Designing a minibinder against a DUF982 protein

A protein surface that mixes oily and polar groups poses two problems at once. A binder must cover the nonpolar side chains snugly, and it must compensate any polar group that it cuts off from water. The site here, built from helices and loops of a DUF982 domain-containing protein from the Brucella/Ochrobactrum group, is such a surface.

The target sequence is: MPFFNEASRIYIPAEVDFLRSCFTNAAVLLEESDHNYSGSELASCILMLYEHGLRERSRLTELAARLAHQRYTIRHDLRAMQTNSDIPEGTNNPVVG

The starting binder, 63 residues long, is: MSEIEKAFRRIVIIYEIVKDFDDKKEILEELKFYLELMEKAGLEGSPVYKLNKKKIKKELKNN

Predicted starting complex, target first:
């Protein structure tokens, strides 16, 4: 019994408005926390979570923001490794605080 | 629904979510790509194409 019923679904205006609201709220969360993200990836995360059955605005918003930031960070970490960044990979970052 | 139709539908929904933000250039390029792919594949009878074609062609013309 599939919980994901999105395969043939046609969006309706109310659903788009809901998803757009989640996107706006998630973008605010990311910007207020100074977390990098791609708007395109954030929207993709929102849509993916919605397709998996998540309908609660606050939960969808928070998870999408976290996923979008994680994907951004992972992508930039992989790019830095592949381009052989000039920044040393040392663990010599002493935190005095 | 075919894989082409699913991909087009997904990119349309993503566009609707982000259309008021500046970061949409890649989405518009994918919209154009999949709209044209739908047409080349003979999928113009698809509901997702019919519902979205006019709006998307107008948006692509403006960009």
């Amino acid at each position: 019994m599939p919980f994901f019923n999105e395969a043939s679904r046609i969006y309706i205006p109310a659903e788009v408005d809901f998803l757009r609201s989640c996107f706006t709220n998630a973008a605010v969360l990311l910007e207020e926390s100074d977390h990098n993200y791609s708007g395109s990836e954030l929207a993709s995360c929102i849509l993916m979570l919605y397709e998996h059955g998540l309908r609660e605005r606050s939960r969808l918003t928070e998870l999408a923001a976290r996923l979008a930031h994680q994907r951004y960070t992972i992508r930039h970490d992989l790019r830095a490794m592949q381009t052989n960044s000039d920044i040393p990979e040392g663990t010599n970052n002493p935190v005095v605080g | 629904m075919s894989e082409i139709e699913k991909a087009f539908r997904r990119i349309v929904i993503i566009y609707e979510i982000v259309k008021d933000f500046d970061d949409k250039k890649e989405i518009l390029e994918e919209l154009k790509f999949y709209l044209e792919l739908m047409e080349k594949a003979g999928l113009e009878g698809s509901p997702v194409y019919k519902l979205n074609k006019k709006k998307i062609k107008k948006e692509l013309k403006n960009n």

All structures and outcomes below are computed, and none has been checked by experiment. Each variant is made from the incumbent, the best design so far, and compared with it. The first incumbent is the starting binder, which the prediction cannot place on the target with confidence.

(1) Phe21Glu exchanges an aromatic ring in the binder's second helix for a carboxylate. With no reliable pose, the old residue has no assignable contacts. Predicted affinity falls, and the replacement is dropped. The variant also lacks a dependable placement, so contacts cannot explain the loss.

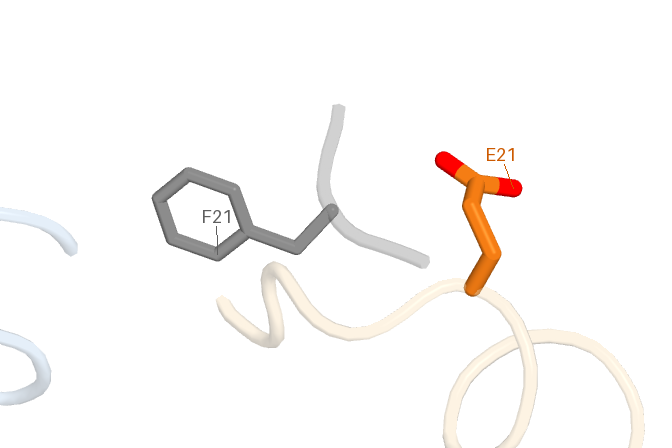
Phe21Glu, with the old binder laid onto the new pose, the old side chain gray and the new one orange; target residues, blue in these close-ups, are too distant to be drawn here. The close-ups each come from a single predicted structure, whose polar contacts are dashed; the text follows the consensus of the predictions, so the two can differ.

(2) Lys6Arg changes one positive side chain for another in the first helix, where Lys6 has no known partner. Predicted affinity holds about level, and the incumbent stays. The pose remains uncertain, perhaps because so conservative a replacement offers the target little that is new.

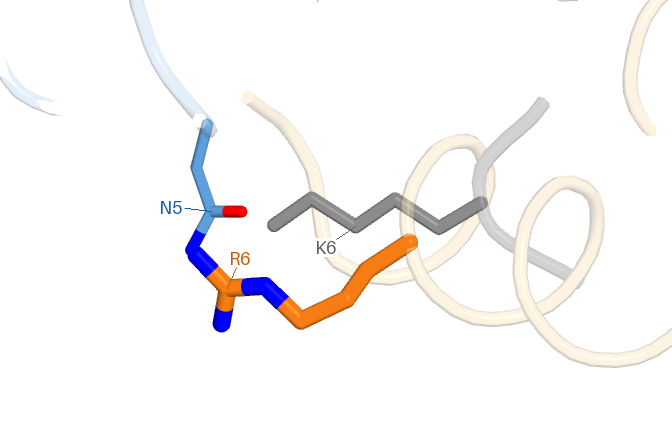
Lys6Arg, shown with target Asn5.

(3) Ile13Lys puts a charge in place of a branched hydrocarbon in the first helix, again at a position without established contacts. The result is a fall in predicted affinity, and Ile13 is retained. No trustworthy pose emerges. A charge may be unwelcome here, but there is no interface to confirm that.

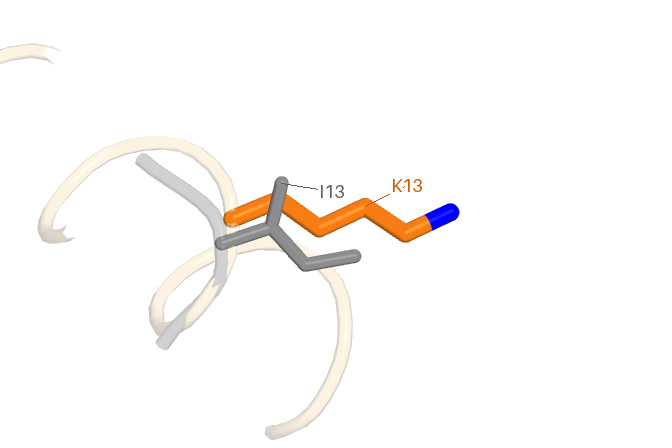
Ile13Lys, with the old binder laid onto the new pose and no target residue near enough to draw.

(4) Ile13Ala trims the same unplaced isoleucine to a methyl group. Predicted affinity is essentially unchanged, so the starting binder remains the incumbent. Losing bulk seems less costly here than gaining a charge, although comparisons among designs with uncertain poses are weak evidence.

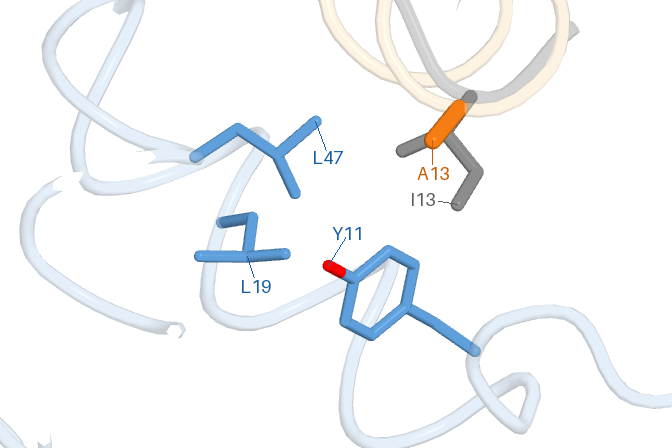
Ile13Ala, shown with target Tyr11, Leu19 and Leu47.

(5) Lys6Arg+Ile14Lys+Lys19Thr alters two positions in the first helix and one in the following loop, none with defined contacts. Predicted affinity rises, and this variant becomes the incumbent. The binder now has a confident pose. Its Lys14 hydrogen-bonds to target Ser40 and Ser44 and packs against Ala43, Ser44 and Leu47. Binder Thr19 rests on target Arg20, while Arg6 only grazes target Ala7. Lysine plausibly suits this patch because its hydrocarbon stem can lie on nonpolar surface while its amino group reaches the serines. This variant alone, however, cannot divide the credit among the replacements.

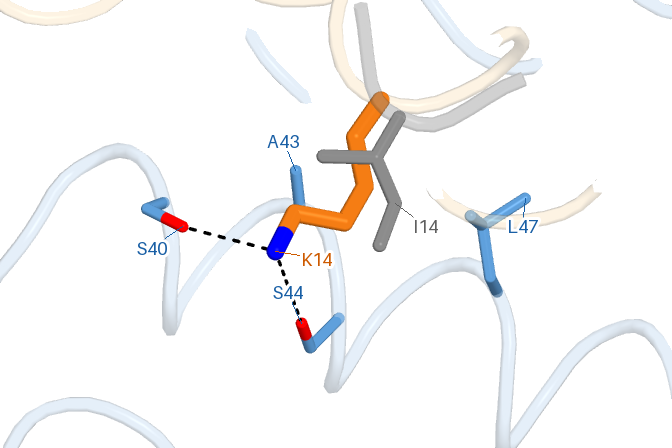
Ile14Lys, shown with target Ser40, Ala43, Ser44 and Leu47.

(6) Lys14Asn substitutes a short, neutral amide for the lysine that bonds to target Ser40 and Ser44 and lies against Ala43 and Leu47. Predicted affinity falls sharply, and Lys14 stays. The confident pose disappears. Asparagine can form hydrogen bonds, but it probably lacks the reach, charge or nonpolar stem needed here.

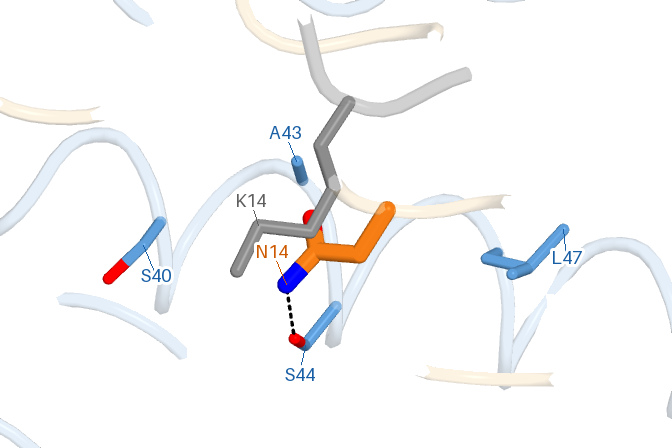
Lys14Asn, shown with target Ser40, Ala43, Ser44 and Leu47.

(7) Glu16Gln neutralizes a first-helix residue that meets target Arg20 through both a salt bridge and a backbone hydrogen bond. There is no appreciable change in predicted affinity, and Glu16 is kept. Gln16 preserves the backbone bond without the salt bridge. The ion pair therefore seems to add little, as is common when charges stay exposed to water.

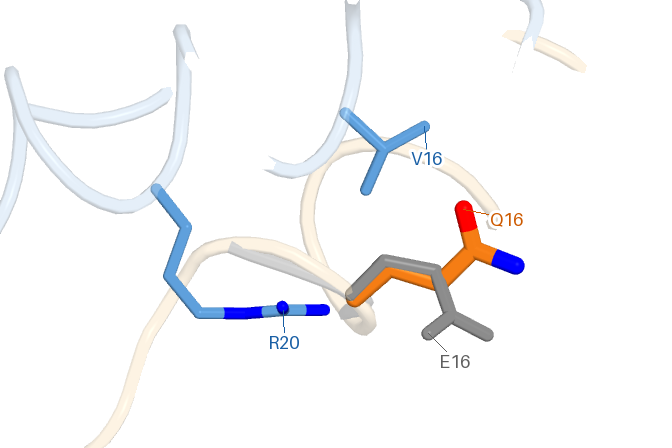
Glu16Gln, shown with target Val16 and Arg20.

(8) Lys14Ile restores the original residue while keeping Arg6 and Thr19, removing the lysine from its place against target Ser40, Ala43, Ser44 and Leu47. A steep fall in predicted affinity follows, and the incumbent stands. Once more the binder has no reliable placement, which shows that the other replacements of variant 5 are insufficient without Lys14. Since neither a short amide nor a hydrocarbon substitutes, the site appears to need length together with a polar, charged tip.

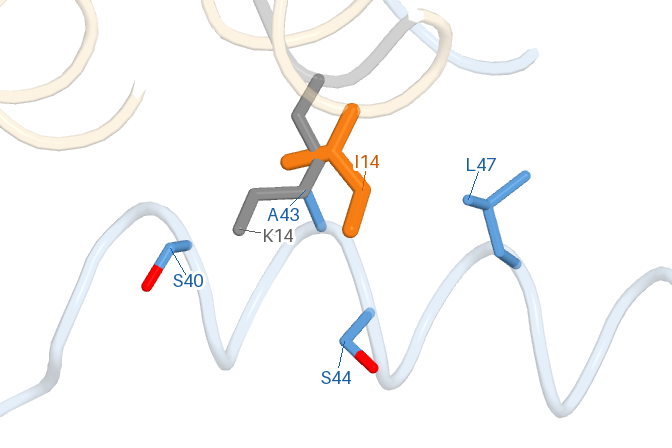
Lys14Ile, shown with target Ser40, Ala43, Ser44 and Leu47.

(9) Ile27Gln makes a polar residue of a second-helix isoleucine that packs against target Ser40. Predicted affinity falls, so the replacement is discarded. Gln27 does hydrogen-bond to Ser40, but elsewhere binder Arg10 loses its salt bridge to target Glu51. The new bond may be a poor trade for nonpolar packing and a distant ion pair.

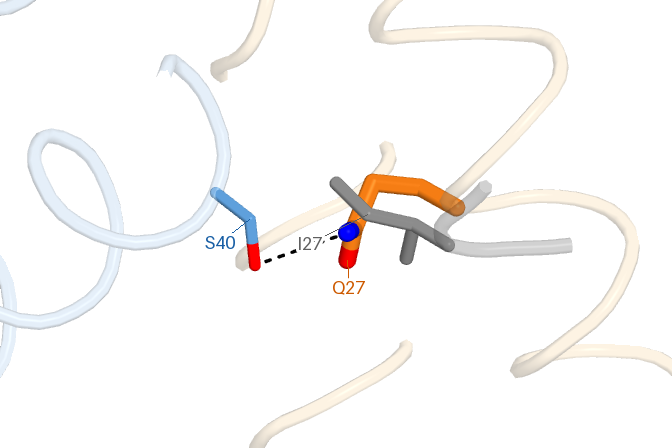
Ile27Gln, shown with target Ser40.

(10) Asp23Ser shortens and neutralizes a second-helix residue that lies against target Gly39. Predicted affinity rises strongly, making this the new incumbent. Ser23 itself only brushes target Phe23 and Gly39, and the added contacts appear elsewhere. Binder Arg10 hydrogen-bonds to the backbone of target Ser44 and packs on Leu47, and binder Thr19 meets target Phe23. A likely explanation is that a carboxylate is costly to press against this uncharged surface, and its removal lets the binder settle better.

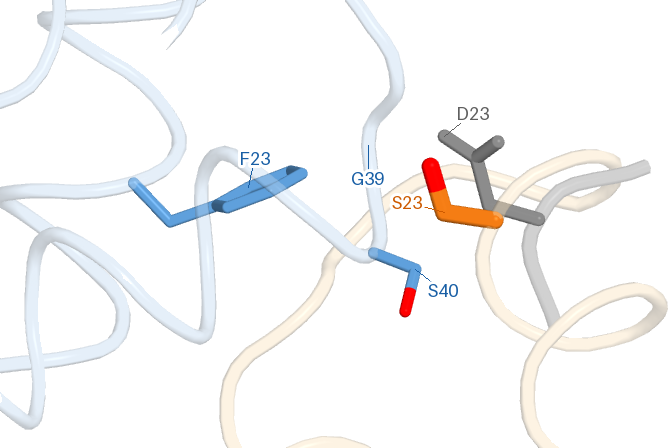
Asp23Ser, shown with target Phe23, Gly39 and Ser40.

(11) Glu16Ile+Glu26Leu+Glu30Asp changes three binder glutamates. Glu16 pairs with target Arg20, Glu26 hydrogen-bonds to target Ser38 and packs on Ser40, and Glu30 hydrogen-bonds to Ser40. Together the replacements make predicted affinity fall, and none is carried forward. Ile16 keeps the backbone bond, but Leu26 and Asp30 have no lasting contact with the target, and binder Lys24 comes near the like charge of target Arg20. Leucine's side chain cannot accept hydrogen bonds and aspartate may be too short, so losing the serine contacts is a plausible cause, though no replacement is tested alone.

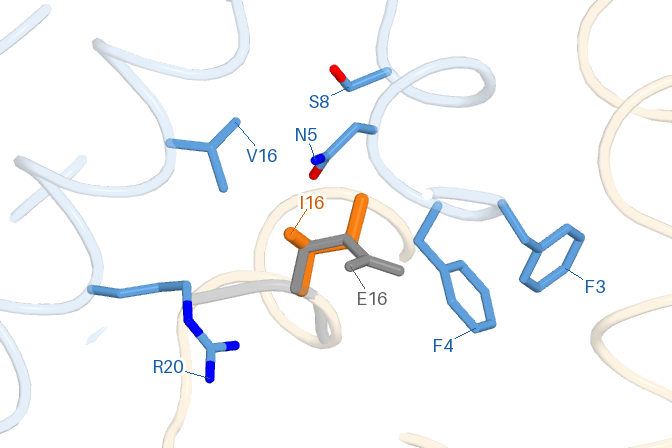
Glu16Ile, shown with nearby target residues including Ser8, Val16 and Arg20.

(12) Ser23Ala removes the hydroxyl from the binder residue that lightly touches target Phe23 and Gly39. Here predicted affinity falls, and Ser23 remains. Ala23 packs on Gly39 and binder Lys14 gains packing on target Leu47, so the contacts do not account for the loss. Serine's advantage over both aspartate and alanine suggests a preference for a small, neutral, polar residue.

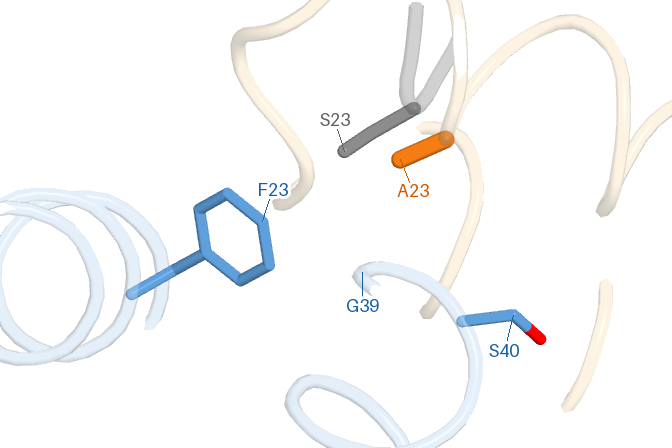
Ser23Ala, shown with target Phe23, Gly39 and Ser40.

(13) Arg9Phe places an aromatic ring in the first helix, where the arginine just skims target Ser8 and Ile10. The variant is set aside because predicted affinity falls. Phe9 packs on target Ile10 and Tyr11, but neighboring binder Arg10 loses its hold on the Ser44 backbone and on Leu47. The ring may gain its contacts by shifting the helix away from a better position.

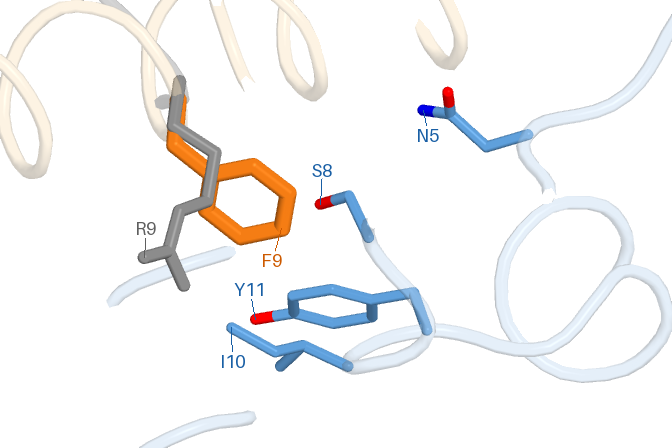
Arg9Phe, shown with target Asn5, Ser8, Ile10 and Tyr11.

(14) Val18Leu adds one carbon to a binder loop residue that packs against target Phe23. Predicted affinity falls a long way, and Val18 is kept. The pose is no longer confident. Both side chains are nonpolar, so shape is the probable cause, with the longer leucine unable to fit where valine does.

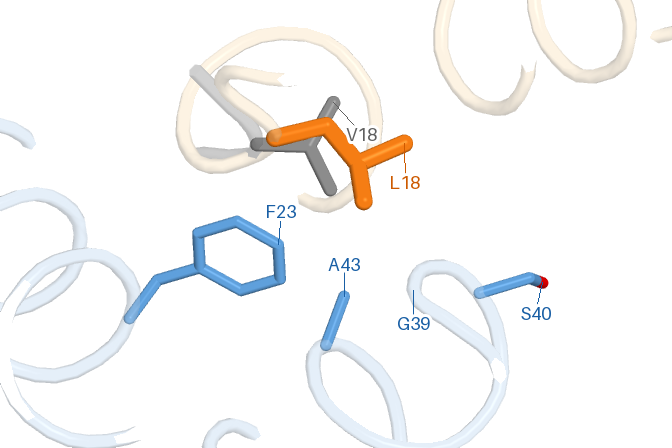
Val18Leu, shown with target Phe23, Gly39, Ser40 and Ala43.

(15) Ile17Phe enlarges a first-helix residue that packs on target Leu19, Ala43 and Leu47. Predicted affinity rises, and the variant takes over as incumbent. Phe17 keeps Leu19 and Ala43, leaves Leu47 and reaches target Arg20, Phe23 and Ile46. Binder Lys14 and Glu26 gain hydrogen bonds to the backbone of target Ser40. Meanwhile binder Arg10 loses its bond to the Ser44 backbone, Glu16 its salt bridge to Arg20, and Thr19 a hydrogen bond to target Thr24. The ring seems to fill the nonpolar hollow between the target's helices well enough to outweigh these losses.

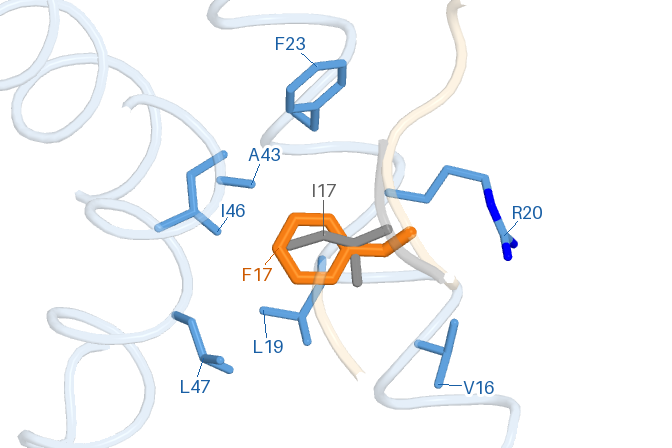
Ile17Phe, shown with target Val16, Leu19, Arg20, Phe23, Ala43, Ile46 and Leu47.

(16) Arg9Glu+Arg10Lys+Glu16Met alters three first-helix positions. Binder Arg9 by now packs on target Ser8 and Arg9 and hydrogen-bonds to their backbone. Arg10 packs on target Leu47 and pairs with Glu51, and Glu16 makes its backbone bond to target Arg20. Predicted affinity falls, leaving the incumbent in place. Lys10 preserves the old contacts, and Met16 keeps the backbone bond while adding packing on target Val16, but Glu9 retains only packing on Ser8. Glutamate cannot donate hydrogen bonds as arginine does, which makes position 9 a suspect without proving it responsible.

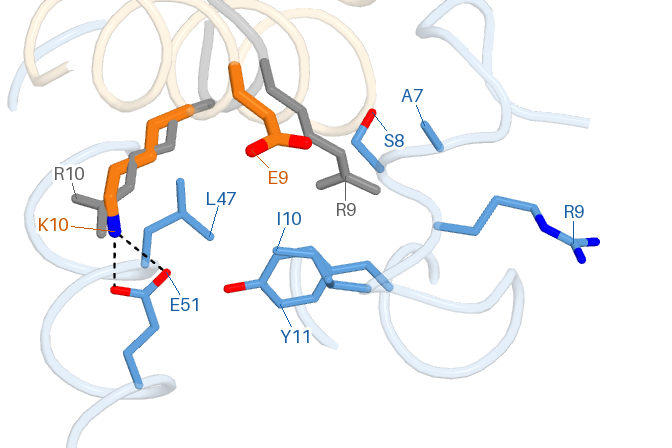
Arg9Glu+Arg10Lys, shown with target Ala7, Ser8, Arg9, Ile10, Tyr11, Leu47 and Glu51.

The best design overall is variant 15, which carries Lys6Arg+Ile14Lys+Ile17Phe+Lys19Thr+Asp23Ser. It has a confidently modelled interface and much higher predicted affinity than the starting binder.

Its sequence is: MSEIERAFRRIVIKYEFVTDFDSKKEILEELKFYLELMEKAGLEGSPVYKLNKKKIKKELKNN

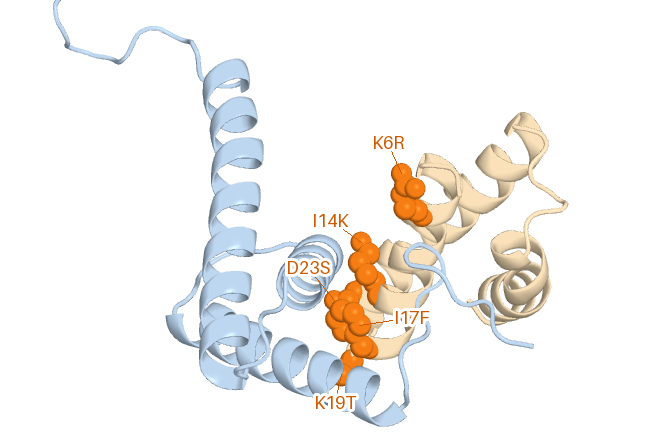
The whole final complex, with the target pale blue, the binder pale orange and the side chains that differ from the start as orange spheres.

For this target, the predictions favor a nonpolar center bordered by well-placed polar groups. At the center, binder position 17 prefers an aromatic ring against target Leu19, Phe23, Ala43 and Ile46, and position 18 prefers compact valine against Phe23. Position 14 needs the long stem and charged tip of lysine to reach target Ser40 and Ser44. Position 23, facing target Gly39, does best with small, neutral serine.

Around these, the predictions support keeping binder Glu26, Ile27 and Glu30 by target Ser38 and Ser40, Arg9 along the target's loop, and a positive residue at position 10 near Glu51, though several of these were only tested in groups. Binder Ile13 covers target Tyr11 and Leu47, and Thr19 covers Arg20 and Phe23, while the charge at position 16 appears dispensable. The modelled results argue against asparagine or isoleucine at 14, extra length at 18, a carboxylate at 23, and replacements such as Phe9 or Gln27 that gain a local contact while others are lost.